A binder to this site on thiol reductase thioredoxin from Gracilibacillus had to accommodate hydrophobic, aromatic and charged groups lying close together. The target presented a helical face (Lys101, Lys104, Ile105, Ser107, His108, Phe109) beside strands (Val81, Lys84, Glu85, Tyr86) and an acidic loop residue, Glu82. All structures and binding changes described here came from computational prediction, with no laboratory measurement. Numbering is sequential along each chain, not by an antibody scheme.

Target sequence: MNEFGSIYYQEDLDHLIQNHTLSLLFVSQKNCSVCQSLLPLIKQVMQKYPMVKLGYIRADQFPSIAGIYSIFTAPAVLFFVEGKEYFRDVRFVPIQAFSEKVNKIYSHFY

Starting nanobody sequence: QVQLVESGGGLVQPGRSLRLSCAASGYTSDVIIMAWYRQAPGKQRELVASISSRGRTNYADSVKGRFTISRDNGKNTVYLQMNSLKPEDTAVYYCNVFPSDYWGQGTQVTVSS

Modelled complex:
């Protein structure tokens, strides 16, 4: 099953991004109701794209993430291709537009 | 400003070859995918080939085995080697890059006896 793995350390984050062709990072925060509502919707979309590796970060449990990827608000969804950031959606994630962006790049590889 | 400049088109006989190039400039972020599209008169623009920064390629079925896409990441330039050209390859060929949505002016390829 294509599930989000929790990430607490830089080494595991680097592995997710650099060692997989496609990866997606979901960044949430403590006490974030918008994050709690969004995550199930992202999970549902990503079931269509099983080759995308999924990572989950609570920014309060991994505080350096803000400086490393310029993430200053939650939720944030970052999508990486071959170790490089391809797109991000922050705060308000339009699910249909998100799904279309994922599908476009996924189709190049799969 | 982002600019895409295609070159290398022309009029050739069937069975001949052409090499297209496209230089991309003005980007502030990484160019992830570089691609060639084509549009024949009265038809929709279609993907011909694309290539990732690590060299992973994708081809339309109609050009597999005849066309080869390549890129020079140091110059942000993409190439399309078109061998065994057929009249049905006649089109305006456009360069495009992902994730941006910029298009060049295109270069005409005409394959005619």
């Amino acid at each position: 099953m294509n599930e989000f793995g929790s990430i607490y350390y830089q080494e595991d984050l680097d592995h997710l991004i650099q060692n997989h062709t496609l990866s997606l990072l979901f960044v949430s925060q403590k006490n974030c109701s918008v994050c709690q509502s969004l995550l199930p919707l992202i999970k549902q979309v990503m079931q269509k794209y099983p080759m995308v590796k999924l990572g989950y970060i609570r920014a309060d449990q991994f505080p350096s993430i803000a400086g490393i990827y310029s993430i200053f608000t939650a939720p944030a969804v970052l999508f990486f291709v071959e170790g490089k950031e391809y797109f991000r959606d922050v705060r308000f994630v339009p699910i249909q537009a998100f799904s279309e962006k994922v599908n476009k790049i996924y189709s190049h590889f799969y | 400003q982002v600019q895409l400049v295609e070159s290398g088109g022309g009029l050739v006989q069937p069975g001949r070859s052409l090499r297209l190039s496209c230089a991309a400039s003005g980007y502030t972020s990484d160019v992830i995918i570089m691609a060639w599209y084509r549009q024949a008169p009265g038809k929709q623009r279609e993907l011909v080939a694309s290539i990732s920064s690590r060299g992973r390629t994708n081809y339309a079925d109609s050009v597999k085995g005849r066309f080869t896409i390549s890129r020079d990441n140091g110059k942000n330039t993409v190439y399309l080697q078109m061998n065994s050209l057929k009249p049905e390859d006649t089109a305006v060929y456009y360069c495009n890059v992902f994730p941006s949505d910029y298009w060049g002016q295109g270069t005409q390829v005409t394959v005619s006896s």

In the starting model, the nanobody's CDR1 lay against the strands and helix, CDR2 engaged the target's Glu82, His108 and Phe109, and CDR3 rested on its Tyr86 and Lys104. Each step mutated the template, the best design up to that point.

Step 1 changed isoleucine 32 to threonine, isoleucine 51 to arginine and arginine 54 to asparagine, and predicted binding was greatly reduced. No reliable complex emerged. The binder's Ile32 had packed against the target's Val81, Lys84 and Tyr86, and its Arg54 had hydrogen-bonded to Glu82. Either loss could have mattered, as could a new charge at position 51, which had no stable contact.

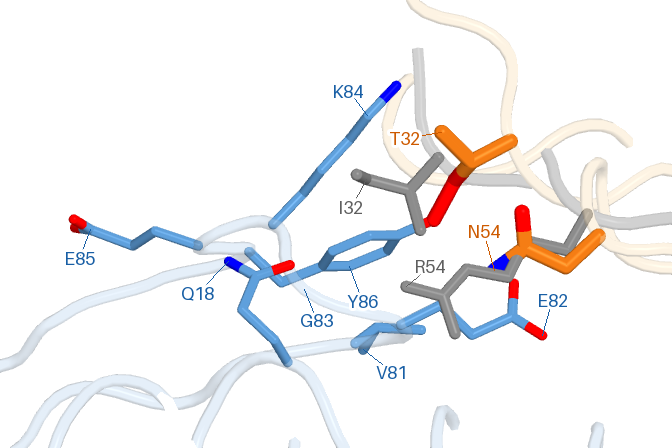
Isoleucine 32 to threonine and arginine 54 to asparagine near target Val81, Glu82 and Tyr86, with old side chains gray, new ones orange and target residues blue. In every panel, a dashed line is a polar contact in that particular model; the text follows the consensus of the predictions, so the two can differ.

In step 2, serine 50 to leucine, serine 52 to isoleucine and asparagine 58 to glycine gave a far poorer predicted binder, with no dependable placement. The two CDR2 serines had hydrogen-bonded to the target's His108 and Glu82, respectively. Their bulkier replacements lacked hydroxyls, a plausible cause of the drop.

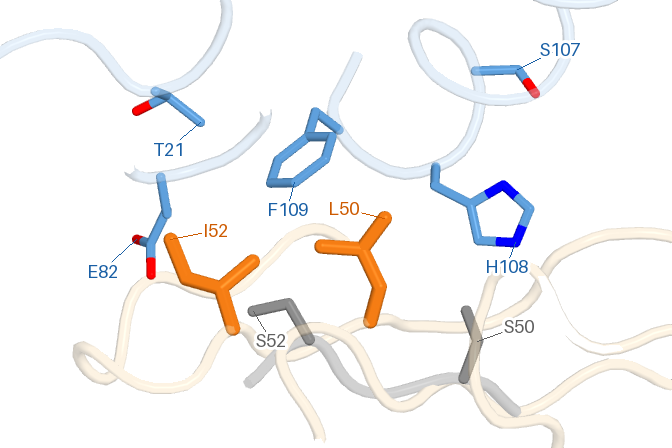
Serine 50 to leucine and serine 52 to isoleucine near target Glu82, His108 and Phe109.

Step 3 combined arginine 56 to lysine, asparagine 58 to lysine and phenylalanine 98 to valine, and computed binding went up. Lys56 stayed against the target's Phe109, trading a hydrogen bond to that residue's backbone for a backbone bond with His108. Where Asn58 had only grazed the target's Ser107 and His108, the longer Lys58 packed on both and bonded to the Ser107 backbone. In CDR3, Val98 replaced packing on the target's Tyr86 with a backbone hydrogen bond, and the binder's Ile33 gained one to the same residue. The smaller valine may have allowed a closer approach, though no mutation was isolated. This design became the template.

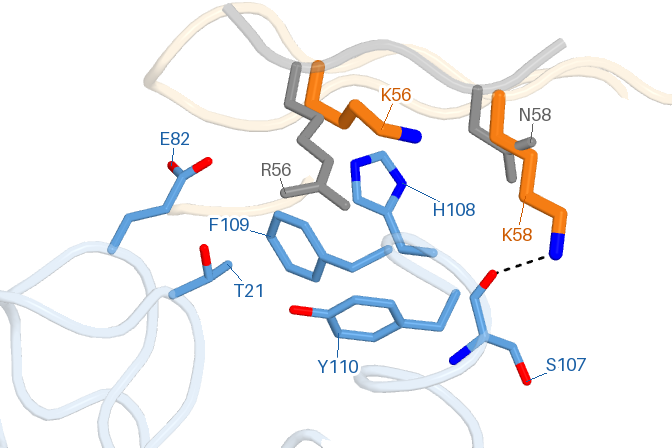
Arginine 56 and asparagine 58 to lysine beside target Ser107, His108 and Phe109.

With isoleucine 51 to phenylalanine and lysine 58 to glutamine in step 4, computed binding fell sharply and the binder's position became uncertain. Glutamine, shorter and neutral, may have missed the target's Ser107 backbone. Ile51 had scarcely met the target's His108, so any harm from phenylalanine may have arisen within the nanobody.

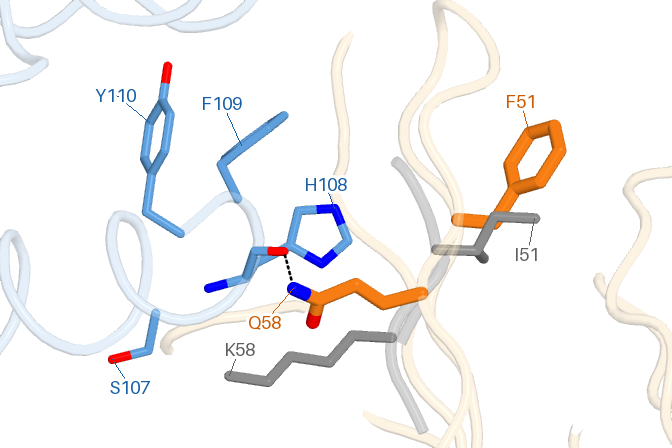
Lysine 58 to glutamine and isoleucine 51 to phenylalanine near target Ser107 and His108.

Step 5, aspartate 30 to tyrosine with serine 50 to threonine, was expected to hurt binding badly. No trustworthy pose was found. In the template, Asp30 formed a salt bridge with the target's Lys84, which tyrosine could not make. Threonine kept a hydroxyl, but its extra methyl may have disturbed the hydrogen bond to the target's His108.

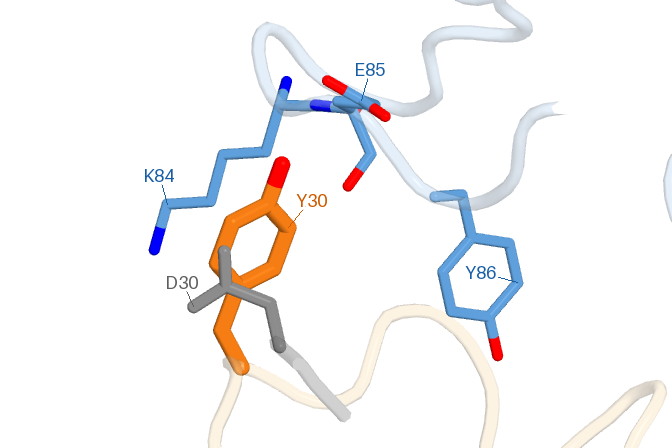
Aspartate 30 to tyrosine near target Lys84, overlaid on the template's pose.

Lysine 56 to proline and valine 98 to tyrosine, in step 6, made a poorer predicted binder. Pro56 still packed on the target's Phe109 but lost the backbone bond to His108. Tyr98 packed on the target's Tyr86 and Lys104 as phenylalanine had, and the backbone bonds from binder positions 33 and 98 to Tyr86 disappeared. This fitted the idea that a ring at 98 held the chains apart.

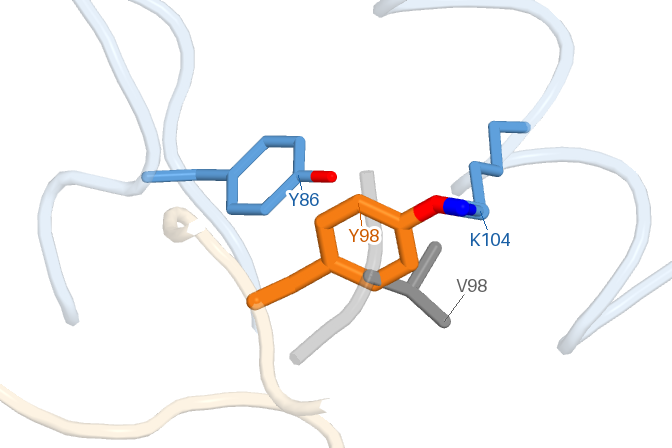
Valine 98 to tyrosine beside target Tyr86 and Lys104.

Step 7 introduced isoleucine 32 to valine, isoleucine 51 to leucine and proline 99 to aspartate; predicted binding was reduced. Val32 kept the strand packing, and Leu51 made no lasting contact. Asp99 gained a salt bridge to the target's Lys104 and a hydrogen bond to Tyr86, but gave up proline's packing on Lys101 and Ile105. Both backbone bonds to Tyr86 were again lost, and the new polar contacts apparently did not compensate.

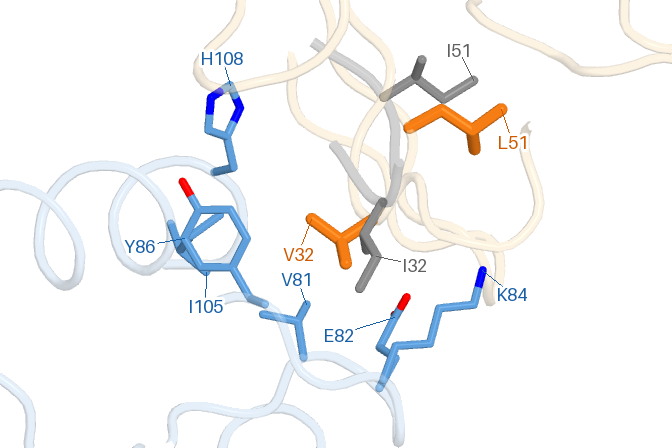
Isoleucine 32 to valine and isoleucine 51 to leucine, with target Val81, Tyr86 and His108.

In step 8, isoleucine 33 to serine and proline 99 to alanine sent computed binding far down, leaving no credible complex. The binder's Ile33 had spanned the target's Tyr86, Ile105, His108 and Phe109, a largely hydrophobic patch that a small polar serine would be unlikely to cover. Alanine also offered less surface than proline.

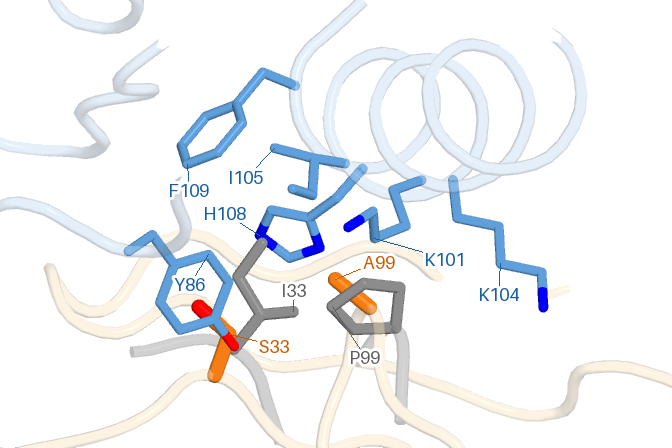
Isoleucine 33 to serine and proline 99 to alanine near target Tyr86, Ile105 and Phe109, overlaid on the template's pose.

Step 9 took aspartate 30 to tyrosine, serine 50 to threonine and lysine 58 to glycine, producing a much poorer predicted binder. As in step 5, the pose was unresolved. Glycine additionally removed the side chain that had reached the target's Ser107 and His108, but its own effect could not be judged.

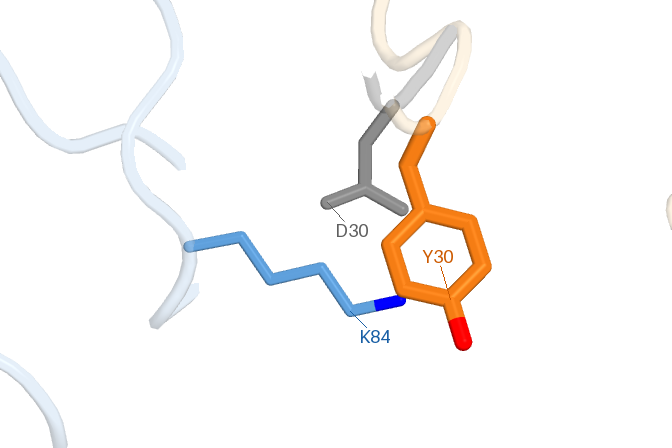
Aspartate 30 to tyrosine beside target Lys84, shown on the template's pose.

After aspartate 30 to tyrosine, arginine 54 to lysine and proline 99 to leucine in step 10, predicted binding was essentially unchanged, and the template was kept. Tyr30 lost contact with the target's Lys84, Lys54 retained its backbone bond and packing with Glu82, and Leu99 covered the same residues as proline. The salt bridge therefore seemed dispensable, which cast suspicion on Thr50 in steps 5 and 9.

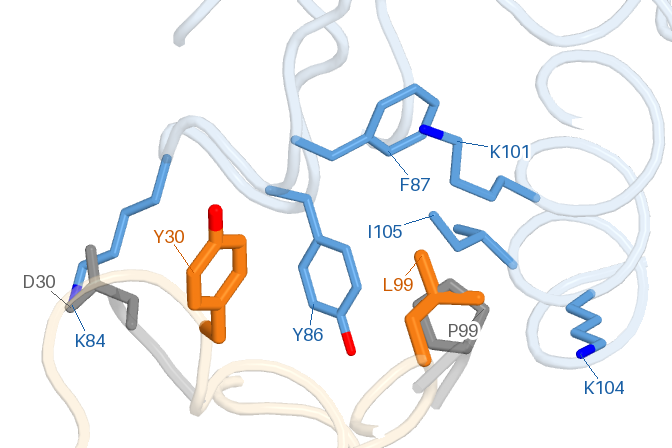
Proline 99 to leucine and aspartate 30 to tyrosine, with target Lys84, Tyr86 and Ile105.

Step 11 comprised serine 52 to methionine, valine 98 to serine and proline 99 to arginine. Computed binding dropped steeply, and no convincing pose remained. Methionine could not replace the serine hydroxyl's bond to the target's Glu82, while arginine would have brought positive charge toward its Lys101 and Lys104.

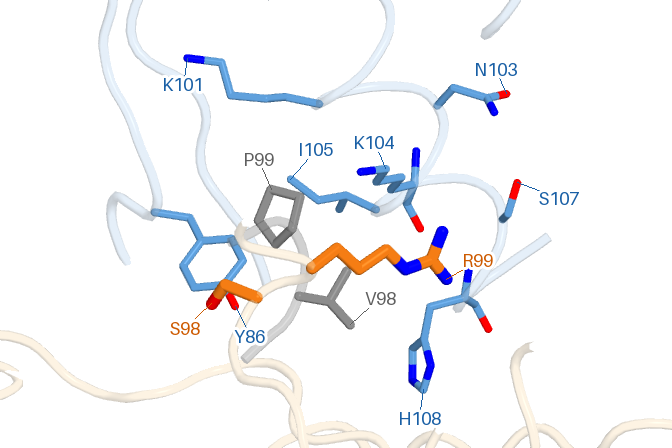
Proline 99 to arginine and valine 98 to serine near target Lys101 and Lys104, overlaid on the template's pose.

Serine 50 to histidine, threonine 57 to tyrosine and proline 99 to isoleucine (step 12) were expected to hurt binding severely. The complex could not be modelled with confidence. Thr57 had been peripheral and leucine had been tolerated at 99, so crowding of the target's His108 by the binder's new His50 was a reasonable, unproven explanation.

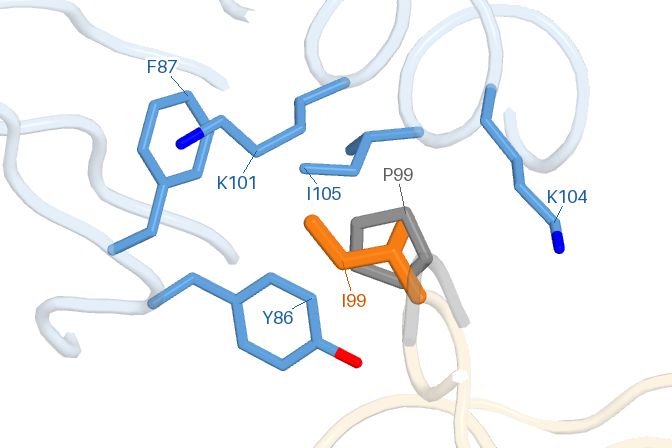
Proline 99 to isoleucine among target Tyr86, Lys101, Lys104 and Ile105.

Step 13 changed isoleucine 33 to leucine, arginine 54 to leucine and lysine 58 to asparagine, and predicted binding was strongly reduced. Leu54 held the backbone bond and packing with the target's Glu82. However, Leu33 no longer reached the target's Phe109, and Asn58 merely brushed Ser107 and His108. A looser hold on the helix probably contributed.

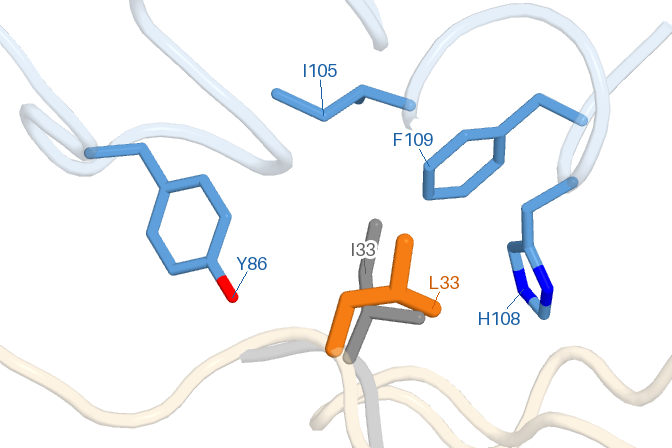
Isoleucine 33 to leucine against target Tyr86, Ile105, His108 and Phe109.

In step 14, arginine 54 to leucine and proline 99 to alanine yielded a better predicted binder, the new template. Leu54 lost arginine's bond to the target's Glu82 backbone but kept its own backbone bond and packing there, so positive charge seemed unnecessary. Ala99 touched only the target's Lys101 and Ile105. These reduced contacts did not explain the gain, but the result pointed to Ser33 as the liability in step 8, and to Leu33 or Asn58 in step 13.

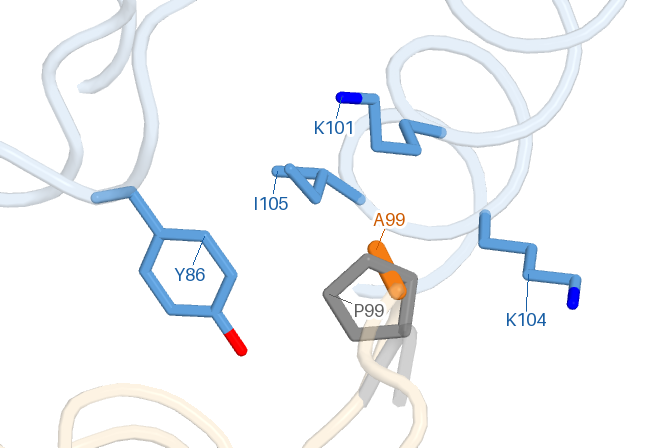
Proline 99 to alanine near target Tyr86, Lys101, Lys104 and Ile105.

Step 15 joined aspartate 30 to tyrosine, isoleucine 32 to glutamine and serine 52 to glutamate, and computed binding went down markedly. Gln32 bonded to the backbone of the target's Lys84 and Glu85 but left Val81, and Tyr30 made a backbone bond with Lys84. Glu52 placed a carboxylate beside the target's Glu82, and the binder's Leu54 lost its bond to that residue. Repulsion between the acids likely outweighed the added hydrogen bonds.

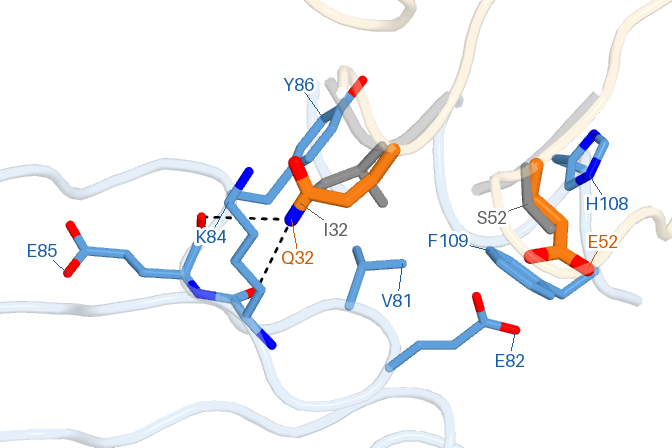
Isoleucine 32 to glutamine and serine 52 to glutamate near target Val81, Glu82 and Lys84.

For isoleucine 51 to tyrosine, serine 52 to asparagine and alanine 99 to leucine in step 16, predicted binding was much reduced. Tyr51 had no persistent contact, and Asn52 bonded to the target's His108 backbone instead of Glu82. Leu99 touched more of the target than alanine had, including Tyr86 and Phe87. Yet the binder's Ile32 lost all its strand packing, partly replaced by Val31, suggesting that the nanobody had shifted.

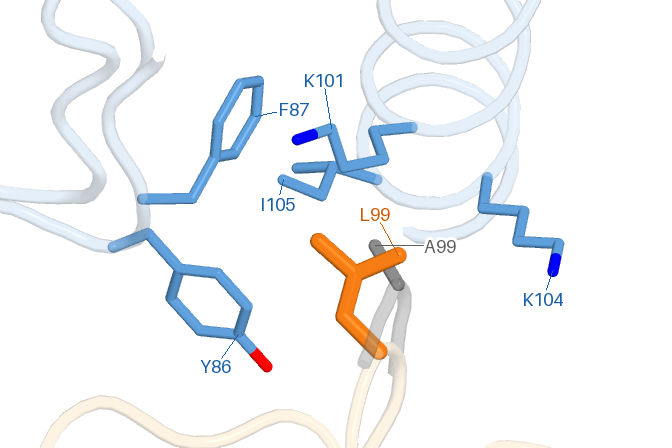
Alanine 99 to leucine among target Tyr86, Phe87, Lys104 and Ile105.

Step 17, with aspartate 30 to lysine, isoleucine 33 to tyrosine and isoleucine 51 to lysine, gave a far poorer predicted binder that had no well-defined pose. Lys30 would have faced a like charge in the target's Lys84, and tyrosine may have been too large for the patch that Ile33 filled.

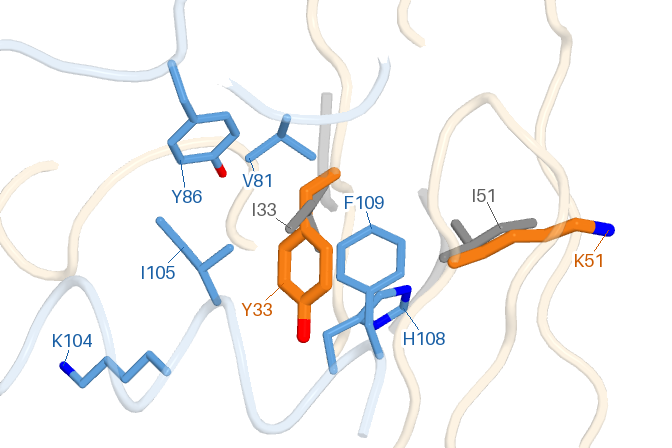
Isoleucine 33 to tyrosine and isoleucine 51 to lysine near target Ile105, His108 and Phe109, overlaid on the template's pose.

In step 18, isoleucine 32 to tyrosine, serine 52 to glutamine and serine 53 to lysine lowered computed binding drastically. No secure placement was obtained. Both serines had hydrogen-bonded to the target's Glu82, and longer side chains, even an oppositely charged one, may not have fitted. Tyr32 could also have crowded the target's Val81 and Tyr86.

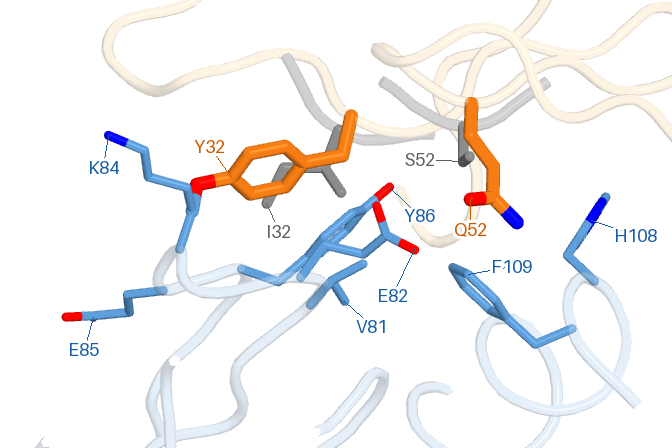
Isoleucine 32 to tyrosine and serine 52 to glutamine near target Val81, Glu82 and Tyr86.

Step 19 changed aspartate 30 to leucine, valine 31 to leucine and methionine 34 to valine, and predicted binding was improved. None of these new CDR1 residues made consistent contact with the target, and the salt bridge to its Lys84 was lost. The contacts offered no explanation, although a change in the loop's shape was possible. All three mutations were retained.

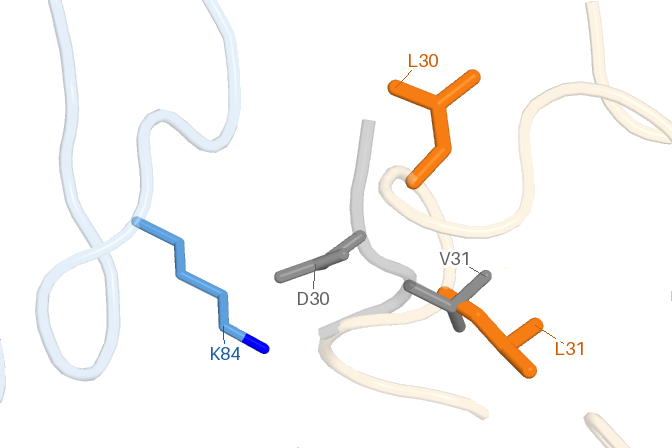
Aspartate 30 and valine 31 to leucine near target Lys84.

This design, carrying the mutations of steps 3, 14 and 19, was the best overall. It was a far better predicted binder than the starting nanobody, and its interface was modelled with confidence.

Final nanobody sequence: QVQLVESGGGLVQPGRSLRLSCAASGYTSLLIIVAWYRQAPGKQRELVASISSLGKTKYADSVKGRFTISRDNGKNTVYLQMNSLKPEDTAVYYCNVVASDYWGQGTQVTVSS

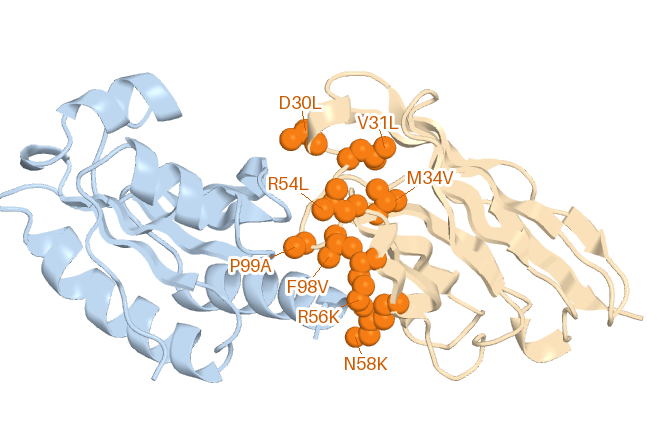
The final complex, with the target pale blue, the binder pale orange and side chains differing from the start as orange spheres.

Because mutations came in groups, the preferences at single positions remained inferences. The predictions favored aliphatic side chains in the binder's CDR1: Ile32 on the target's Val81, Lys84 and Tyr86, and especially Ile33, bridging Val81 and Tyr86 to Ile105, His108 and Phe109. In CDR2 they favored small hydroxyl groups, with Ser50 bonding to the target's His108 and Ser52 and Ser53 to Glu82. Binder position 54 held Glu82 through its backbone and accepted leucine, while lysines at 56 and 58 suited the helix end at Ser107 to Phe109. In CDR3, the compact Val98 and Ala99 were favored against the target's helix, with backbone bonds from binder positions 33 and 98 to Tyr86.

The predictions argued against enlarging the CDR2 serines, placing an acid beside the target's Glu82, or using an aromatic residue at binder position 98 or a charged one at 99. Every variant that replaced the binder's Ile32, Ile33 or Ile51 was also a poorer predicted binder, even though Ile51 hardly met the target. Salt bridges to the target's lysines appeared less valuable than close packing and backbone hydrogen bonds.